# Swapping residues in a minibinder for 4-hydroxybenzoyl-CoA thioesterase

Our target is 4-hydroxybenzoyl-CoA thioesterase from Pseudomonadota.

Target sequence: MNNLLITWSGPVDRAWVDYNGHLNDAYYLVIFSLSTDALMAHIGLDAAGRAATGHTMYTLEVHLNYVQEVHAGVAVEVRTQILGVDAKRVHVFNTLHRQDDGTLLATNEQMLANIDTSNAQTGPRTAAFAPKVAAVLLPLAQAHATLPRPANAGRSIALPAPKTQG

Starting binder: MDLELIAKVYKKIRKDLGDFMIAQVRDKDGQIYVVIVLVKTEEELEEYLRERFGDDFEILKSYKN

A model of the two together, with the target as the first chain:
């Protein structure tokens, strides 16, 4: 638990590159989306977990920073750090690296919200994490809090301050 | 950078929570970001960016979905 998660790894897909053979700017989002799906599965919001809870996760805010280009076929990996959690949101910082030398290629900072989709009359609404999901997510966030924060983390994305009511 | 293509790809991979905007932003250090946020107007986008990036940033392009 004291290591960052590796939430995706594999070669840059040939279908994701532009006419120069470089990973297209939009397809960095595809890789980070696969990473988000893996994080959701890790905390118990895979297909079965989503069916059992009626919950999913929606992305509220994305800051994608492009650092260096990368060509088709290069093996890459996403490293995921949980920067913070409240009752219904998780603040995530993802980095994409070349596997061969660890070179940073891009960063993807996200705010994710837990969404209850089970009520057809209200439609999707934010909801607190189900207890079994929180039981995995909170210790993970505590473990990741002991790791160095990324240099540009929290430049703009943050959890809302708790309401202060005396 | 083609923000319309980014928007098309994003819509295919994410659940629709409502309207969003995309901005390509250069921060005070020259770093380029693509920002996707659930706002409806250019004014709301600028307020969001100022809150997140401070006053020293440049919007290079924007796109409303």
């Amino acid at each position: 638990m004291n290591n960052l998660l590796i939430t995706w790894s594999g070669p840059v897909d040939r279908a994701w590159v532009d006419y120069n053979g470089h990973l297209n700017d939009a397809y960095y989002l595809v890789i980070f989306s696969l990473s988000t799906d893996a994080l959701m599965a890790h905390i118990g919001l895979d297909a079965a977990g989503r069916a059992a809870t009626g919950h999913t996760m929606y992305t509220l805010e994305v800051h994608l920073n492009y650092v260096q280009e990368v060509h088709a076929g290069v093996a890459v990996e996403v490293r995921t750090q949980i920067l913070g959690v409240d009752a219904k949101r998780v603040h995530v910082f993802n980095t994409l690296h070349r596997q061969d030398d660890g070179t940073l290629l891009a960063t993807n900072e996200q705010m994710l919200a837990n969404i209850d989709t089970s009520n057809a009359q209200t439609g999707p609404r934010t909801a607190a994490f189900a207890p079994k999901v929180a039981a995995v997510l909170l210790p993970l966030a505590q473990a990741h809090a002991t790791l160095p924060r990324p240099a540009n983390a929290g430049r703009s994305i943050a959890l809302p301050a708790p309401k202060t009511q005396g | 950078m083609d923000l319309e293509l980014i928007a098309k790809v994003y819509k295919k991979i994410r659940k629709d929570l409502g309207d969003f905007m995309i901005a390509q932003v250069r921060d005070k250090d020259g770093q380029i970001y693509v920002v996707i946020v659930l706002v409806k107007t250019e004014e709301e986008l600028e307020e969001y960016l100022r809150e997140r990036f401070g006053d020293d940033f440049e919007i290079l392009k924007s796109y409303k979905n």

Every structure and effect here is a computed prediction, and real binding may differ.

## V37I/R52K

We begin with V37I/R52K, which is flagged for a large predicted loss of affinity. In the parent sequence, our best so far, Val37 on strand 2 only grazes target Leu60. Arg52, on helix 2, forms a salt bridge with target Glu61, rests against His63 and Ser156, and hydrogen-bonds to the Ser156 backbone. The variant cannot be placed reliably, and we can't yet separate the swaps.

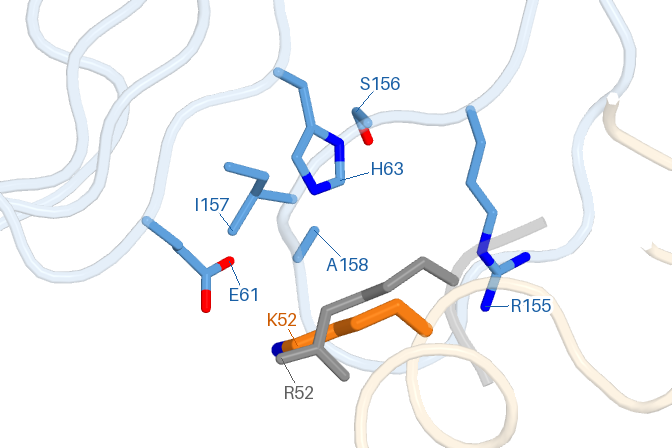
R52K, with the old side chain gray, the new one orange, and target residues including Glu61, His63 and Ser156 blue. Each close-up shows one of several predicted models, with close polar atoms joined by dashes; only those that persist from model to model count as bonds in the text.

## R52K

R52K on its own is predicted to strongly disfavor binding. Again there is no trustworthy pose, so this swap suffices for the loss. Lysine keeps the charge, but perhaps cannot reproduce the way arginine's flat guanidinium group sits among target Glu61, His63 and Ser156. We keep the starting binder.

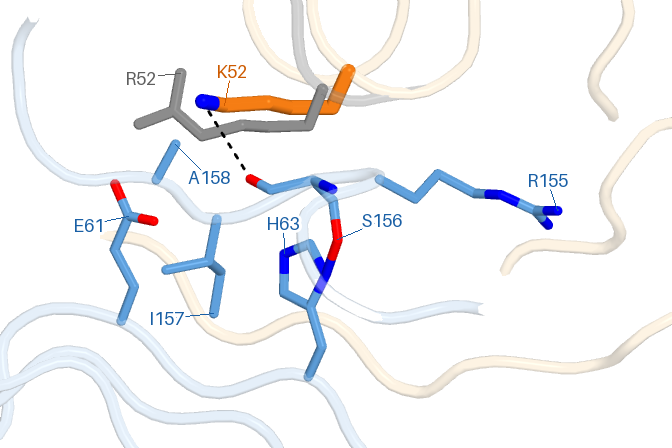
R52K beside target Glu61, His63, Arg155 and Ser156.

## Y33T

For Y33T, the predicted call is improved binding over the parent sequence. Tyr33, on strand 2, lies against target Asn65 and hydrogen-bonds to Asn152. Threonine gives up Asn152, but contacts both His63 and Asn65 and hydrogen-bonds to Asn65. A short, branched, polar side chain probably suits this strand pairing. Elsewhere, some contacts go while binder Arg14 gains a salt bridge to target Asp37. We carry Y33T forward.

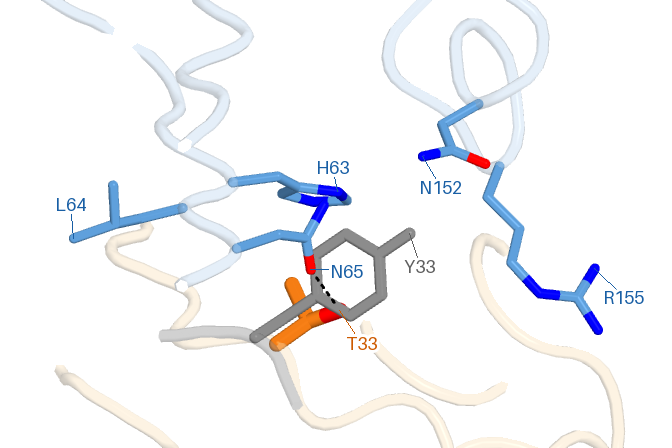
Y33T with target His63, Asn65 and Asn152.

## R14F

R14F seemingly has lower affinity than the parent sequence in the prediction. Arg14, in the loop after helix 1, hydrogen-bonds to target Ser33, leans on Thr36 and pairs with Asp37. Phenylalanine settles against Leu29, Ser33 and Thr59, but that packing apparently cannot repay the lost polar bonds. Arginine stays.

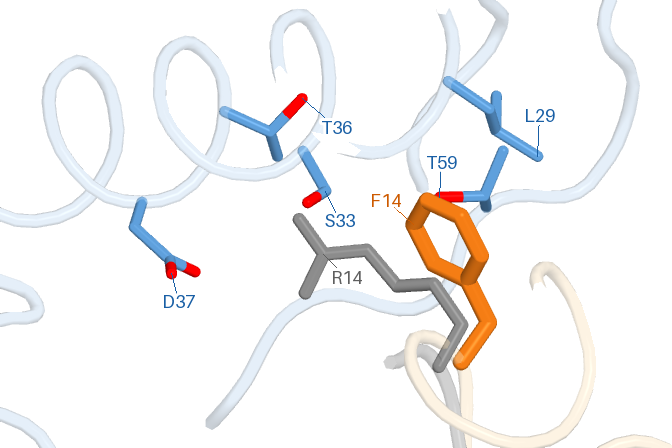
R14F among target Leu29, Ser33, Thr36, Asp37 and Thr59.

## I6H

We evaluate I6H next, and the computed call is strongly unfavorable. Ile6, on helix 1, sits against target Ala26; with histidine, no dependable complex emerges. A polar ring is plausibly a poor partner for that small nonpolar surface, and we drop it.

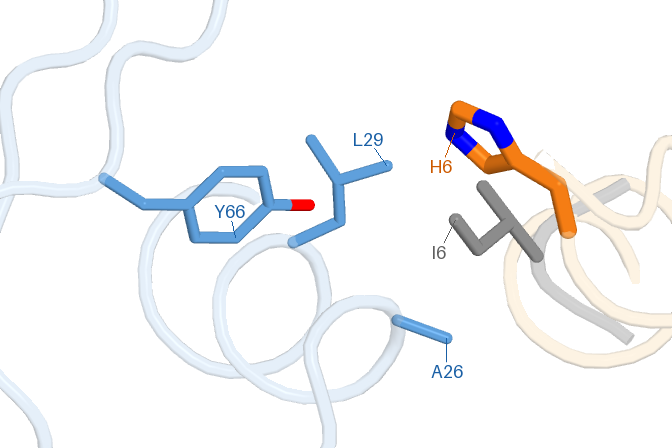
I6H near target Ala26, Leu29 and Tyr66.

## R14S

With R14S, binding is expected to fall far below that of the parent sequence. Arginine's links to target Ser33, Thr36 and Asp37 vanish, and serine makes no lasting contact. It is probably too short to reach, lacking even the packing phenylalanine offers. We set it aside.

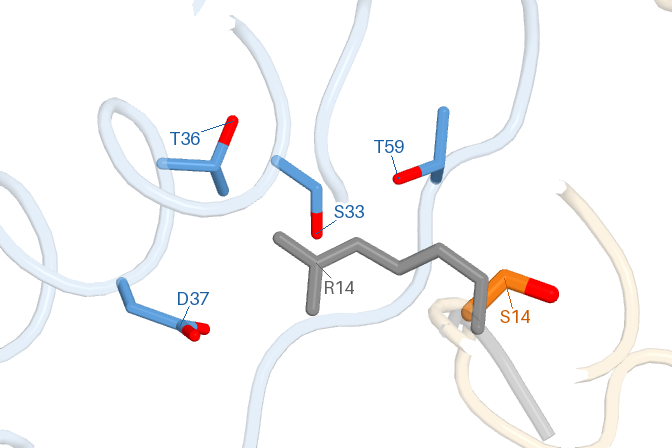
R14S facing target Ser33, Thr36 and Asp37.

## R52A

R52A raises a flag for a possible loss of predicted affinity. Alanine still touches target Ser156, but the salt bridge to Glu61 is gone, a likely cost. Notice that the drop is smaller than with lysine, albeit on a different parent sequence, so charge alone cannot be the story. We retain Arg52.

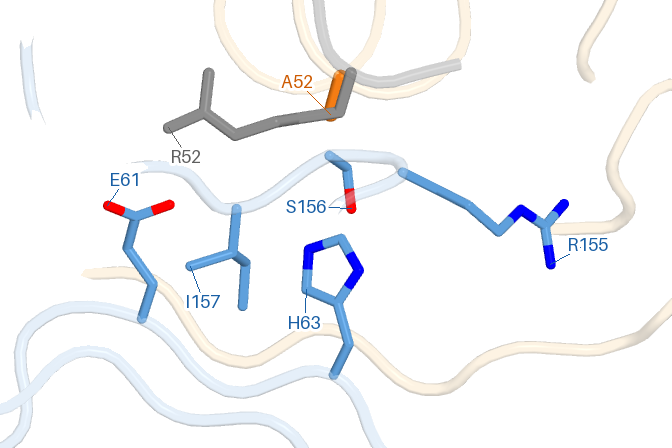
R52A with target Glu61, His63 and Ser156.

## D16Q/V37T

D16Q/V37T is predicted to favor binding. Loop residue Asp16 lies against target Tyr58, whereas glutamine only brushes Tyr58 and Thr59. Thr37, like valine, skims Leu60, and now Glu61 too. Helix 1 gains contacts, with Tyr10 reaching target Thr59 and Ile13 reaching Leu29, while binder Met1 and Leu17 lose some. The swapped residues' own contacts explain little, and we can't divide the credit. Both enter the parent sequence.

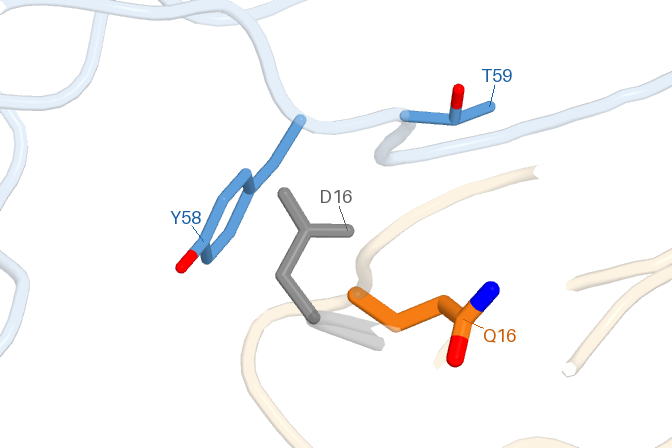
D16Q near target Tyr58 and Thr59, with the old binder laid onto the new pose.

## I6H

On this updated parent sequence, the predicted call for I6H is again greatly weakened binding. Ile6 gives up its place against target Ala26, and the pose becomes uncertain. The repeat supports a need for nonpolar packing here, so isoleucine remains.

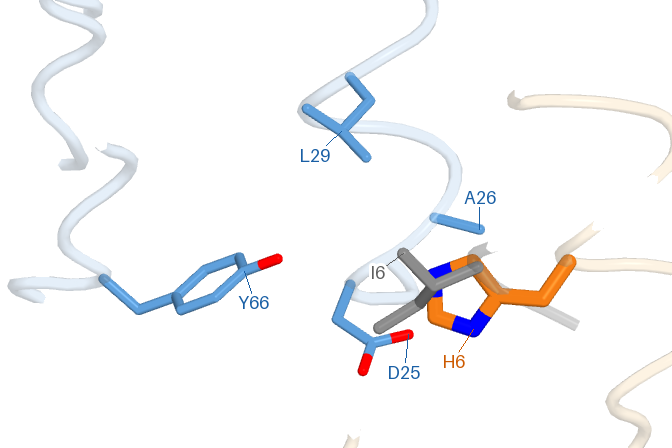
I6H beside target Asp25, Ala26, Leu29 and Tyr66.

## T33L/I36V

The modelled affinity of T33L/I36V appears far lower than that of the parent sequence. Both positions are on strand 2. Leucine lacks the hydroxyl that Thr33 offers target Asn65, and valine shortens Ile36, which nestles against Val62 and pairs with its backbone. Without a reliable pose, either swap could be responsible. We take neither.

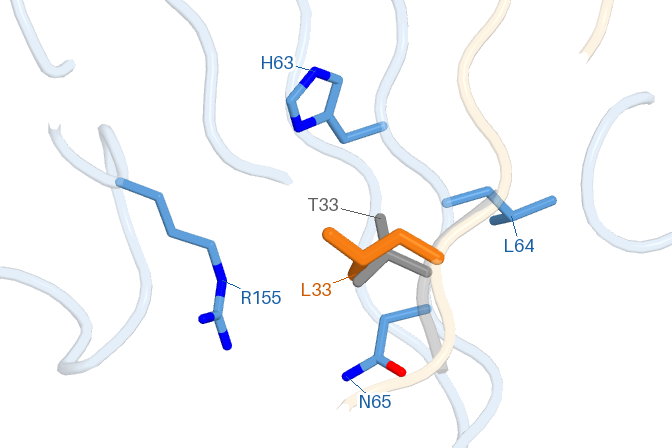
T33L with target His63, Leu64 and Asn65.

## Y10F/Q31I

Y10F/Q31I comes out of the prediction as favorable for binding. On helix 1, Phe10 keeps tyrosine's contacts with target Leu29, Thr59 and Val62, a largely nonpolar patch that may prefer a ring without a hydroxyl. On strand 2, Ile31 is as marginal to target Asn65 and Arg155 as glutamine, but neighboring Ile32 regains a backbone hydrogen bond to Asn65. Either swap might help, and both go forward.

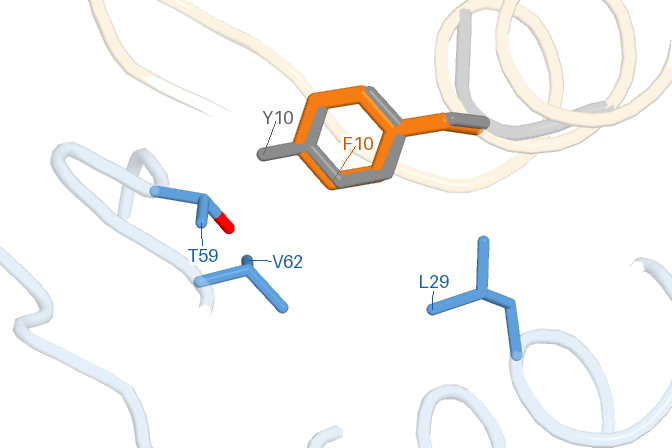
Y10F against target Leu29, Thr59 and Val62.

## M1F/F53V

Once we introduce M1F/F53V, binding is expected to decrease. At the binder's tip, Phe1 keeps methionine's contact with target Tyr66 and adds Asp25. On helix 2, Phe53 rests on target His63, but valine merely skirts Arg155 and Ser156, and binder Arg52 slips off His63 as well. Uncovering that histidine may be the cost, though neither swap is tested alone. The parent sequence stands.

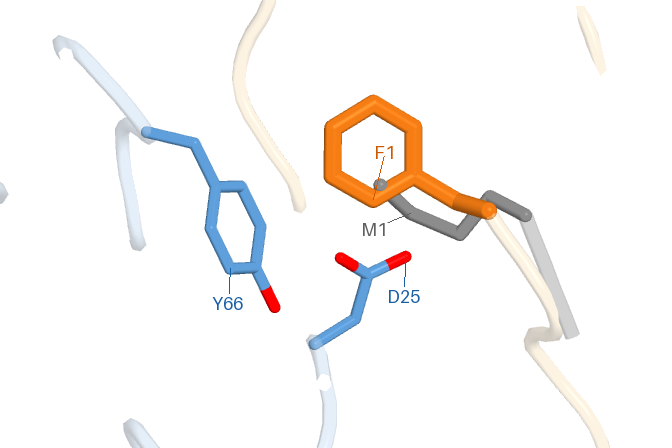
M1F next to target Asp25 and Tyr66.

## Y48L

Y48L is flagged for a possible gain in predicted affinity. Tyr48, on helix 2, hydrogen-bonds to target Glu61 and His63. Leucine loses those bonds yet still lies against Glu61, and binder Thr37 now contacts and hydrogen-bonds to that glutamate. The smaller residue may make room for threonine to take over. Although binder Val34 loses touch with target Tyr66, this design becomes the parent sequence.

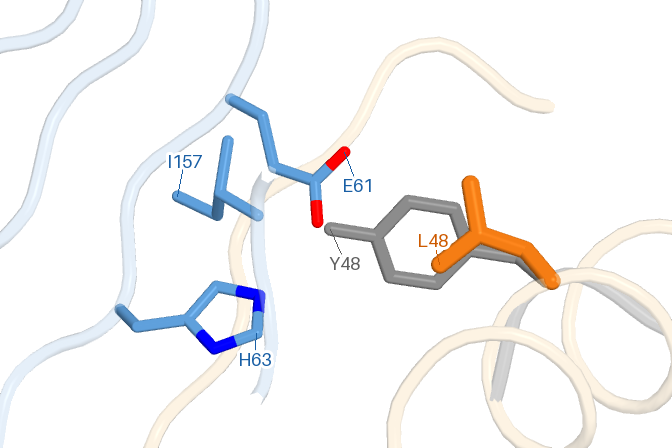
Y48L with target Glu61, His63 and Ile157.

## R14Y

R14Y is predicted to have a roughly neutral influence on binding. Arginine's contact with target Thr36 and salt bridge to Asp37 go, and binder Phe10 and Ile13 lose some packing. Tyrosine meets target Leu29, Ser33 and Thr59, as phenylalanine does, but also hydrogen-bonds to the backbones of Leu29 and Ser33. Reach combined with hydrogen bonding may be what this position needs. With no gain, we keep arginine.

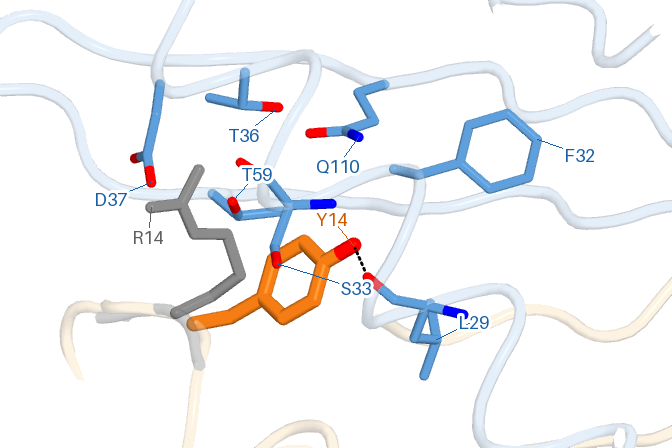
R14Y among target Leu29, Ser33, Thr36, Asp37 and Thr59.

## I13F/I32Q

For I13F/I32Q, the computed call is weaker binding. Ile13, on helix 1, fits against target Leu29, Val30 and Ser33; phenylalanine loses Leu29 but adds a backbone hydrogen bond to Ser33. On strand 2, Gln32 trades a backbone bond to target Asn65 for packing. Binder Thr33 pairs with the Leu64 backbone but loses His63 and its bond to Asn65, and binder Lys28 nears the like-charged target Arg155. Either swap could be unsettling the fit, and we discard both.

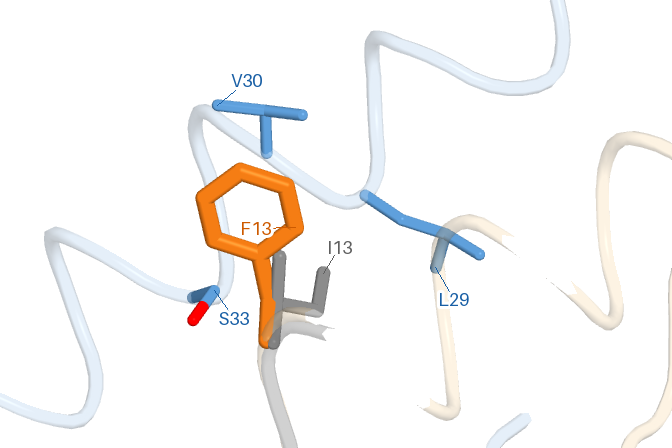
I13F against target Leu29, Val30 and Ser33.

## Q16G/L17A

Q16G/L17A seemingly has about the same predicted affinity as the parent sequence. In the loop, Gln16 only brushes target Tyr58 and Thr59, while Leu17 lies against Tyr58 and Ile115. Both smaller replacements just graze Tyr58. Binder Lys15 takes over from Arg14 at target Thr36 and Asp37 and hydrogen-bonds to Ser33, which may offset the losses. We leave the parent sequence unchanged.

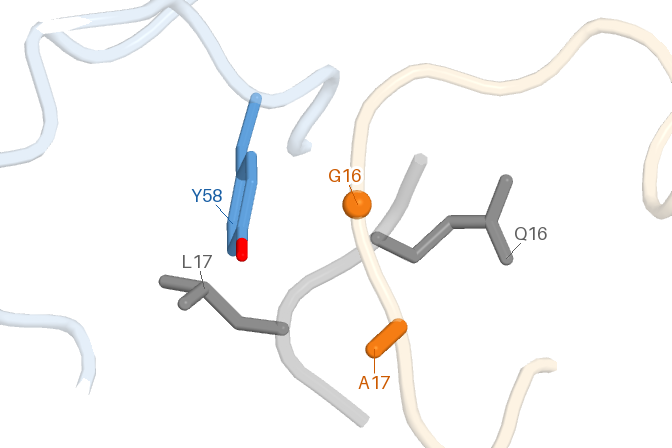
Q16G/L17A near target Tyr58, with the old binder laid onto the new pose.

## The resulting binder

Our best design is the one completed by Y48L, carrying Y10F/D16Q/Q31I/Y33T/V37T/Y48L. It is predicted to bind far better than the starting binder, with a confidently modelled interface.

Final sequence: MDLELIAKVFKKIRKQLGDFMIAQVRDKDGIITVVITLVKTEEELEELLRERFGDDFEILKSYKN

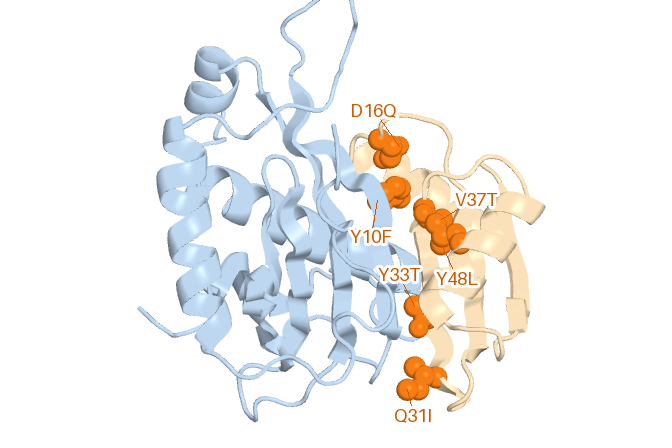
The final complex, with the target pale blue, the binder pale orange, and side chains that differ from the start as orange spheres.

## What this target wants

So what do the predictions favor? First, a binder strand paired with the target's own, with the backbones of Ile32, Val34 and Ile36 bonding to target Asn65, Leu64 and Val62. Along it, small hydroxyl-bearing side chains fit well: Thr33 at target Asn65, and Thr37 at Glu61, with Leu48 preferred to tyrosine alongside.

Second, they favor a nonpolar face on helix 1. Binder Leu5, Ile6 and Val9 cover target Ala26, while Phe10 and Ile13 meet the patch around Leu29.

Third, they favor arginine at binder position 52, facing target Glu61 and His63 with Phe53 beside it. Position 14 seems to need a long hydrogen-bonding side chain, either arginine reaching target Asp37 or tyrosine reaching the nearby backbone. Binder Asp27 also keeps a salt bridge to target Arg155, though we never vary it.

The predictions argue against histidine at binder position 6, serine or phenylalanine at 14, and lysine or alanine at 52. They also disfavor T33L/I36V, M1F/F53V and I13F/I32Q, but only as pairs, so the role of each single swap remains open.